Fitting a Minibinder to a Cyprinine hnRNP A0-like Protein

How can a small helical protein grip a surface that mixes oily side chains, charged groups and exposed backbone? Burying the oily parts is favorable, but polar groups stripped of water generally need new partners. That is the problem posed by this site on heterogeneous nuclear ribonucleoprotein A0-like from Cyprininae, possibly represented here by a single domain.

The target sequence is MSDGLVQLQSSSHHKNLLNAMWKLRTMGNLCDITVQVDFQGELEEFEAHQVVLAASSGYFESHLLANDQVKKIFLCDFLPHAFEKFLEYAYFGKIEVEKSYISTVLQMAKLLKCQDLVDACEAETPSGVSDETLQKDGVSSNTEVKTKQEPVRRATKRKKSLKVVGNIRDALV

The starting 72-residue binder is NELSEEEEREASRLMQVMLALSNYYFKVQQGLLKGDESEEEVYERIFKEYGISDKVKELARKRWEKFKKRNQ

The predicted pose of the binder on its target:
Amino acid sequence: MSDGLVQLQSSSHHKNLLNAMWKLRTMGNLCDITVQVDFQGELEEFEAHQVVLAASSGYFESHLLANDQVKKIFLCDFLPHAFEKFLEYAYFGKIEVEKSYISTVLQMAKLLKCQDLVDACEAETPSGVSDETLQKDGVSSNTEVKTKQEPVRRATKRKKSLKVVGNIRDALV
Amino acid sequence: NELSEEEEREASRLMQVMLALSNYYFKVQQGLLKGDESEEEVYERIFKEYGISDKVKELARKRWEKFKKRNQ
Repeated sequence: MSDGLVQLQSSSHHKNLLNAMWKLRTMGNLCDITVQVDFQGELEEFEAHQVVLAASSGYFESHLLANDQVKKIFLCDFLPHAFEKFLEYAYFGKIEVEKSYISTVLQMAKLLKCQDLVDACEAETPSGVSDETLQKDGVSSNTEVKTKQEPVRRATKRKKSLKVVGNIRDALV
Repeated sequence: NELSEEEEREASRLMQVMLALSNYYFKVQQGLLKGDESEEEVYERIFKEYGISDKVKELARKRWEKFKKRNQ
């Protein structure tokens, strides 16, 4: 007989907590930081929770722990759509992106020191430099089909958002 | 393919430089750095640190100036 120690756990607790925190963010409740993302004059603001950003990102950790009176952080030349994907990852631990966008997300994750997201991106593109260098034999290109790049008809319904998506090469324009 | 890789490296370095500029001035604003460097001294220090090409230096200067004007 086991002498009285039992582990009580729920398979849904993590999801419920993350969903609740995301709802708080989207409703603007308890948000204590604004991230202003400016890409060449396209400005977008994201309200968030400092604790989530600091826990998910070494960049935000260092800036927010250095001064607890920070209310706004400016990210110059960050792509707003890429930052939105970072936020989704920070709150949910998962995101969906087209394979062609992985390198853009990876570069941003490196800049924000979000190692979990870096690892996830590199697992899909092992070289970390360019998929074109290693794609010839279908090893990498075939295995990524199952990554739940499911019918993107939902994503394409926001055509203006897709046009604004941008990628790392747009930084040179 | 080589042009694509080179362009990706240049874009990555430009983003690194823009973030470094933002970080410096953020720290000055927070009182974590003195902020006694001239703007040109900051550019030269950061450009040297990241080893960027003259093309990327020119882009960084133009974009930083536009960023400052939009946030004034």

All structures and effects on binding described here come from structure prediction, not from experiments. The binder meets the target mainly through its first and third helices. Each mutant is made from the best design so far and compared with it.

What does Glu10Leu do in the binder's first helix, where the glutamate rests against the target's Leu172? The mutant underperforms in silico and is dropped. It has no reliably modelled placement on the target, so although pairing two leucines looks reasonable, the contacts cannot explain the result.

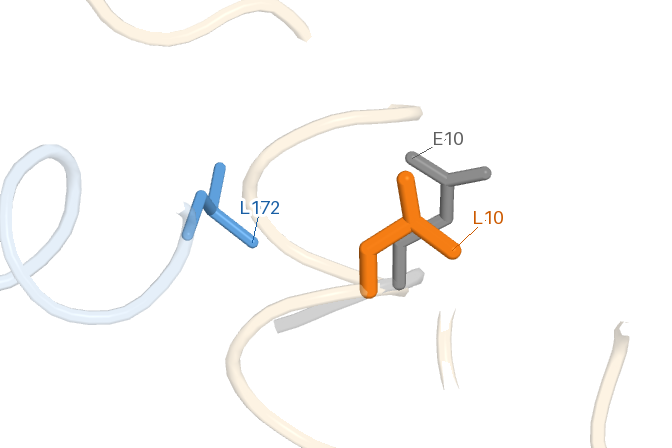
Glu10Leu beside the target's Leu172, with the old side chain gray, the new one orange and target residues blue. Dashes in these pictures mark polar contacts in a single prediction; the text goes by what most predictions agree on, which may be fewer bonds.

What happens when Glu8Asp and Ser22Asn are made together in the first helix? Glu8 hydrogen-bonds to the target's Ser103 and touches its Ile168, while Ser22 only grazes the target's Phe74 and Cys76. The pair outperforms the starting design in silico, and both mutations are kept. Asp8 forms a salt bridge with the target's Arg169, and Asn22 hydrogen-bonds to the backbone of Phe74. The longer amide may reach a strand that serine could not, but neither mutation can be credited alone.

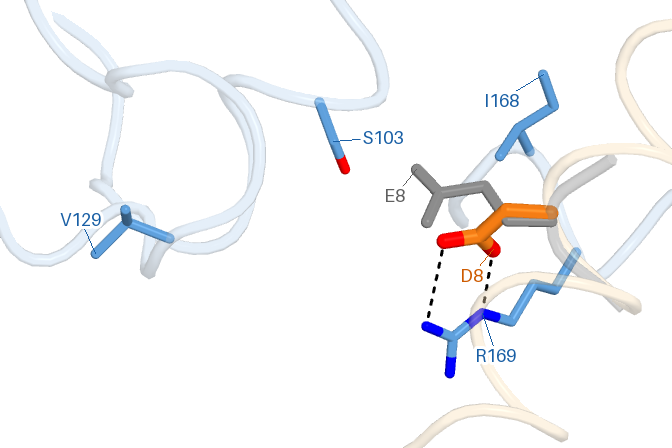
Glu8Asp with the target's Ser103, Val129, Ile168 and Arg169.

How does Asn23Asp fare, given that this first-helix asparagine hydrogen-bonds to the target's Tyr59 and His63? It ties in silico, and Asn23 stays. Aspartate keeps the bond to His63 and lies against it but loses Tyr59, while the binder's Leu32 picks up the target's Ala66. These small gains and losses may cancel.

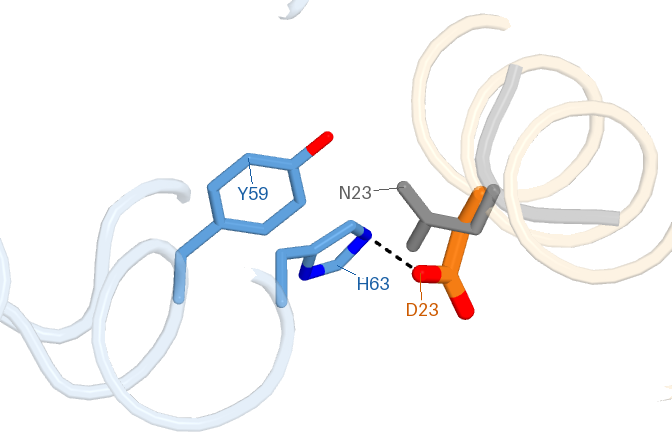
Asn23Asp with the target's Tyr59 and His63.

What follows from Ser12Gln, at a first-helix serine that hydrogen-bonds to the target's Gln107? The mutant underperforms in silico and is set aside. Glutamine touches Gln107 without bonding to it. Despite new contacts from the binder's Leu3 and Arg70, its Ser4, Glu10 and Ala11 lose contacts along the target's Ile168 to Leu172 stretch. The longer side chain probably unsettles this end of the helix.

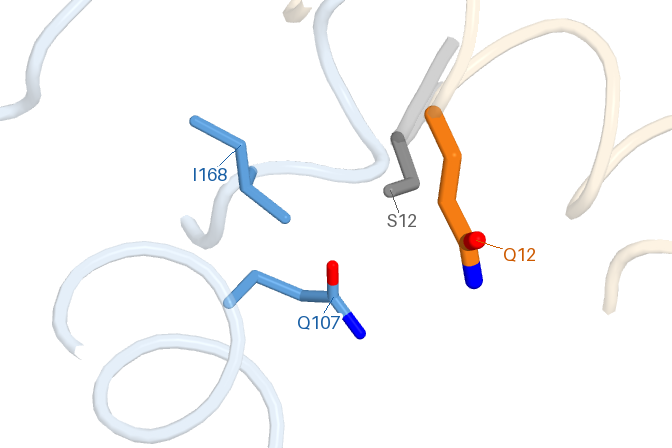
Ser12Gln with the target's Gln107 and Ile168.

Near the end of the third helix, the binder's Asn71 hydrogen-bonds to the target's Gln36 and touches its Phe74, so what does Asn71His change? It outperforms the best design so far in silico and is carried forward. Histidine lies against both residues and hydrogen-bonds to the target's Asp38. Its ring offers both a flat face and a hydrogen-bond donor, which plausibly suits this mixed patch. New contacts from the binder's Ser4 and Glu7 to the target's Arg169, and from Met15 to Gln107, may also contribute.

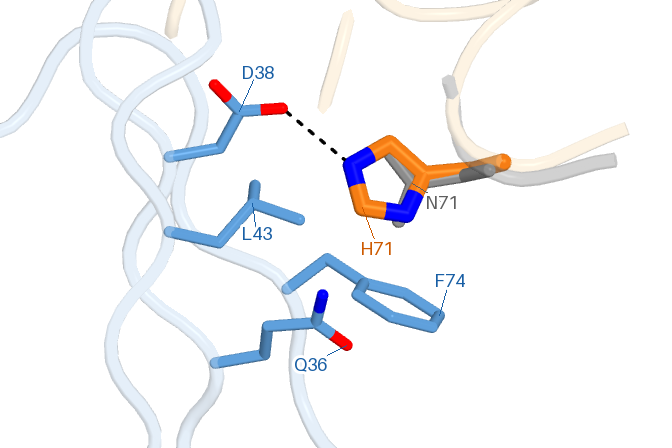
Asn71His with the target's Gln36, Asp38, Leu43 and Phe74.

What is the effect of Leu14Val, where the first-helix leucine sits against the target's Ala171? The mutant underperforms by a wide margin in silico, with no dependable bound structure, and Leu14 remains. Valine is shorter and less favorable in helices, so it may fail to reach Ala171 or may weaken the helix.

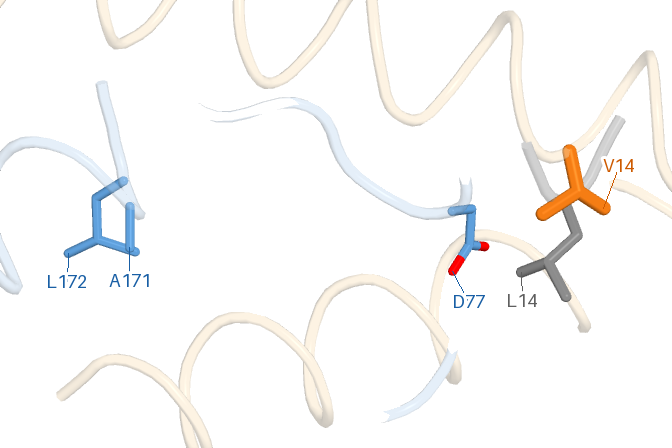
Leu14Val with the target's Asp77, Ala171 and Leu172.

How does the charge reversal Asp8Lys play out, when the aspartate touches the target's Ile168 and forms a salt bridge with its Arg169? The result is about level in silico, and Asp8 is retained. Lysine finds no lasting partner, and the binder's Ser4 and Glu7 release Arg169 as its Leu3 moves against that residue. The polar links to Arg169 therefore seem dispensable.

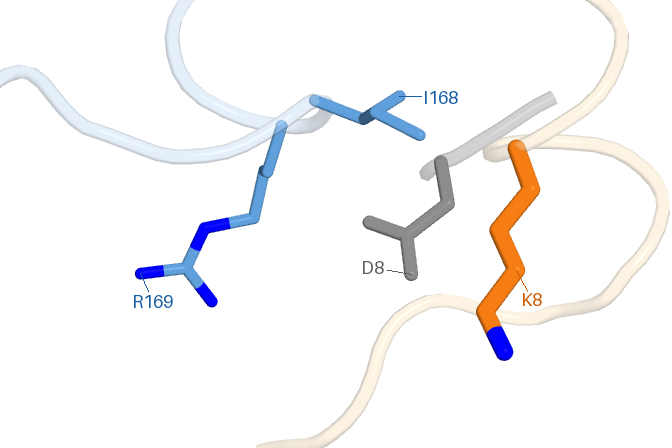
Asp8Lys with the target's Ile168 and Arg169.

What comes of Phe26Leu, at a first-helix ring that leans on the target's His63 and Val70? In silico, the mutant outperforms the best design so far and replaces it. Leucine keeps His63 and trades Val70 for the target's Ile73 and Phe74. The binder's Asn22 adds contact with Phe74 and a hydrogen bond to the Cys76 backbone, and its Asn23 settles against His63, though its Gln30, Arg63 and His71 each give up an interaction. The smaller side chain probably lets the helix sit closer to the target strand.

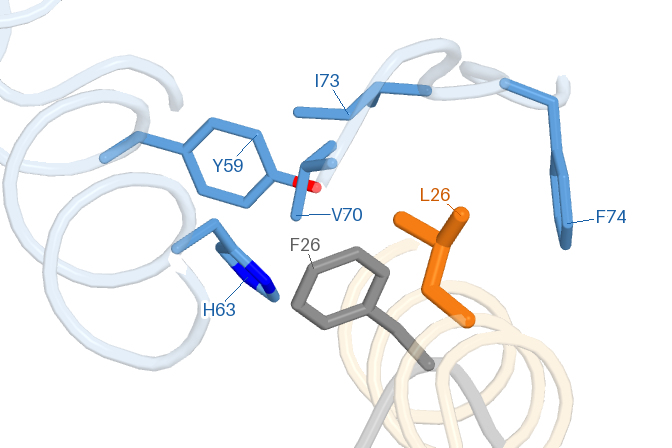
Phe26Leu with the target's Tyr59, His63, Val70, Ile73 and Phe74.

The binder's Ala11, in the first helix, touches the target's Ile168 and Leu172, so how does Ala11Leu compare? This mutant outperforms in silico and becomes the best design so far. Leucine meets the same partners, presumably burying more of their oily surface. The binder's Leu3 and Arg63 gain contact with the target's Arg169 and Gln40, respectively. The improvement comes even though Ser4 and Asp8 lose their polar links to Arg169 and Glu10 leaves Leu172.

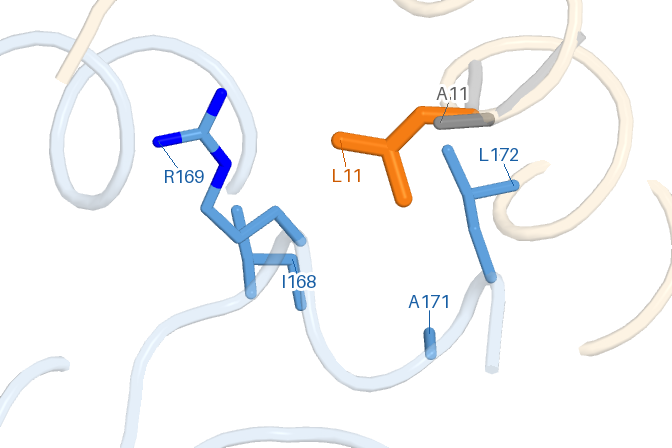
Ala11Leu with the target's Ile168, Arg169, Ala171 and Leu172.

What results from combining Glu7Gln and Asn23Glu in the first helix? Glu7 just brushes the target's Leu172, while Asn23 hydrogen-bonds to its Tyr59 and His63. The pair underperforms severely in silico, yields no trustworthy complex and is discarded. Since aspartate was tolerated at position 23, glutamate's extra length is a likelier problem than its charge, but Glu7Gln could also be responsible.

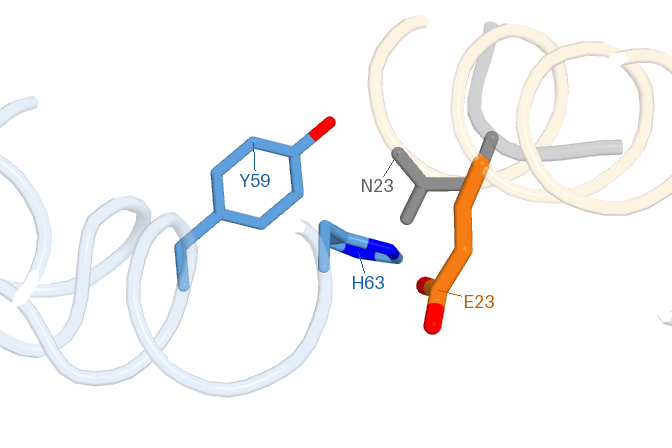
Asn23Glu with the target's Tyr59 and His63.

How does Phe67Ser affect the third helix, where the binder's ring lies across the target's Asp38, Phe74 and Cys76? The mutant underperforms heavily in silico and is not kept. No convincing binding arrangement emerges, probably because a small polar side chain cannot cover the strand surface that the ring did.

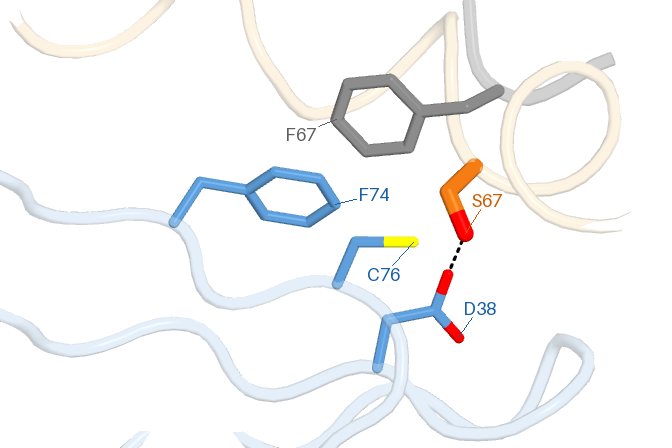
Phe67Ser with the target's Asp38, Phe74 and Cys76.

What about Glu2Phe, in the binder's opening loop, where glutamate makes only glancing contact with the target's Arg169? It holds even in silico, so Glu2 stays. The ring has no consistent partner, and the binder shifts, with its Asn23 gaining contact with the target's Tyr59 and its Arg63 losing Gln40. This position seems too peripheral to matter much.

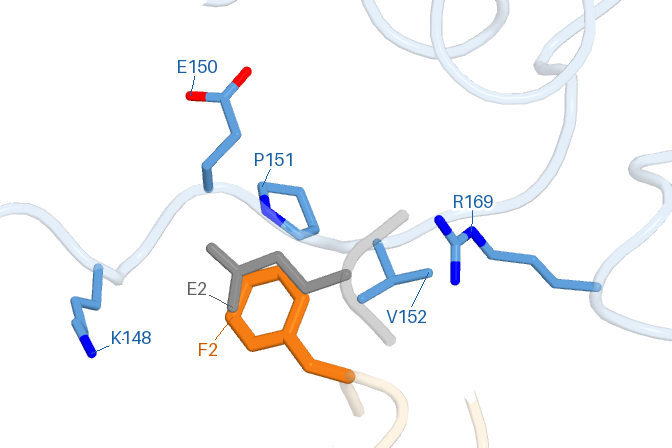
Glu2Phe with the target's Lys148, Glu150, Pro151, Val152 and Arg169.

What do Arg63Tyr and Phe67Val do together in the third helix? The binder's Arg63 touches the target's Gln40 and Ala171 and forms a salt bridge with its Asp77, while Phe67 covers the target's Asp38, Phe74 and Cys76. The mutant underperforms sharply in silico, cannot be placed reliably and is dropped. Losing the charge, the broad ring at position 67 or both could account for this.

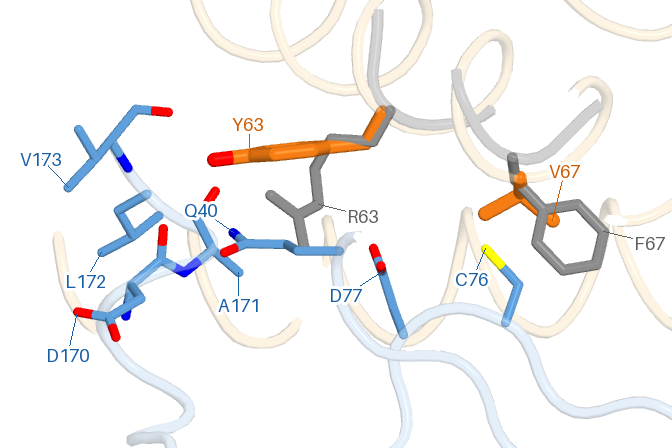
Arg63Tyr and Phe67Val laid onto the earlier design's pose, near the target's Gln40, Cys76, Asp77 and Ala171.

What does Arg63Ala do by itself, at that same arginine contacting the target's Gln40, Asp77 and Ala171? It underperforms drastically in silico, again without a credible complex, and Arg63 remains. Alanine has neither the charge to pair with Asp77 nor the length to reach its neighbors, so the arginine appears to be an anchor.

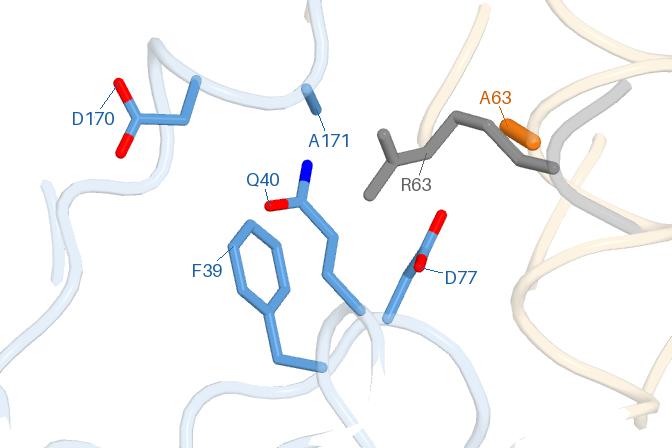
Arg63Ala laid onto the earlier design's pose, with the target's Phe39, Gln40, Asp77, Asp170 and Ala171.

How do Met15Glu and Asn22Phe fare together in the first helix? Met15 nestles among the target's Asp77, Leu111 and Ile168, and Asn22 hydrogen-bonds to the backbone of its Phe74 and Cys76. In silico, the pair underperforms by a large margin and is rejected. The binder adopts a different pose, with Glu15 touching the target's Leu79 and hydrogen-bonding to its Tyr101 and the backbone of His81 and Ala82, and Phe22 against its Gln40 and Val165. The original site probably disfavors an acid beside Asp77, a ring unable to bond to the backbone, or both.

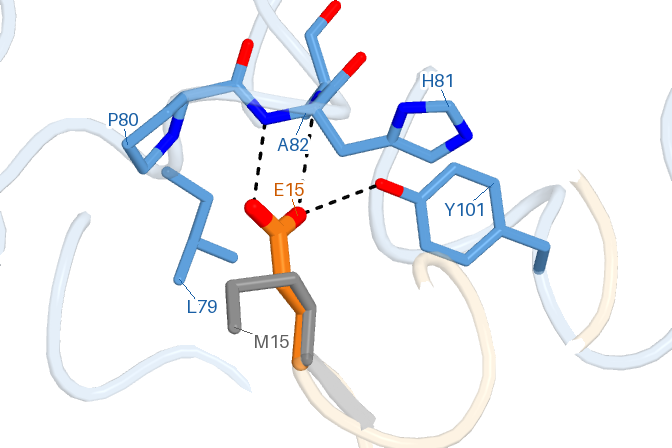
Met15Glu, with the old binder laid onto the new pose, near the target's Leu79, Pro80, His81, Ala82 and Tyr101.

The best design overall carries Glu8Asp, Ala11Leu, Ser22Asn, Phe26Leu and Asn71His. It far outperforms the starting design in silico, and its interface is predicted with confidence.

Its sequence is NELSEEEDRELSRLMQVMLALNNYYLKVQQGLLKGDESEEEVYERIFKEYGISDKVKELARKRWEKFKKRHQ

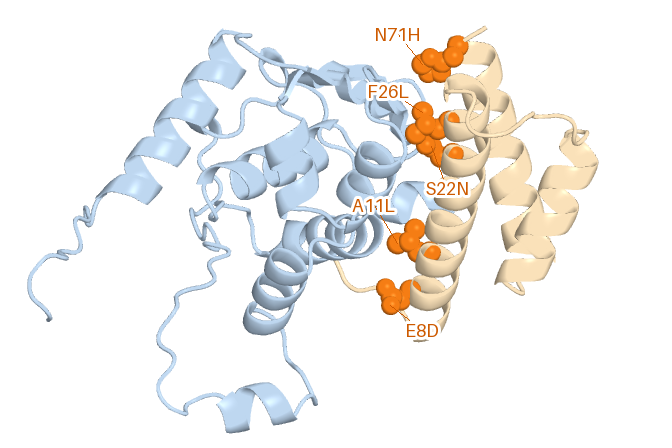
The final complex, with the target pale blue, the binder pale orange and side chains that differ from the start as orange spheres.

For this target, the predictions favor an oily face on the binder's first helix: Leu11 against the target's Ile168 and Leu172, Leu14 against Ala171, and leucine rather than phenylalanine at position 26 against Ile73 and Phe74. The binder's Met15 and Leu19 extend that face over the target's Leu111, though neither was tested alone. Compact polar groups suit binder positions 12, 22 and 23, with Asn22 bonding to the target's strand backbone and Asn23 to its Tyr59 and His63. On the third helix, the predictions favor Arg63 paired with the target's Asp77, a broad ring at position 67 over Phe74 and Cys76, and His71 bonding to Asp38.

Binder positions 2 and 8 appear tolerant. The predictions argue against shrinking binder residues 14, 63 or 67, putting glutamine at 12 or leucine at 10 and, less certainly, placing glutamate at 15 or 23 or a bulky ring at 22.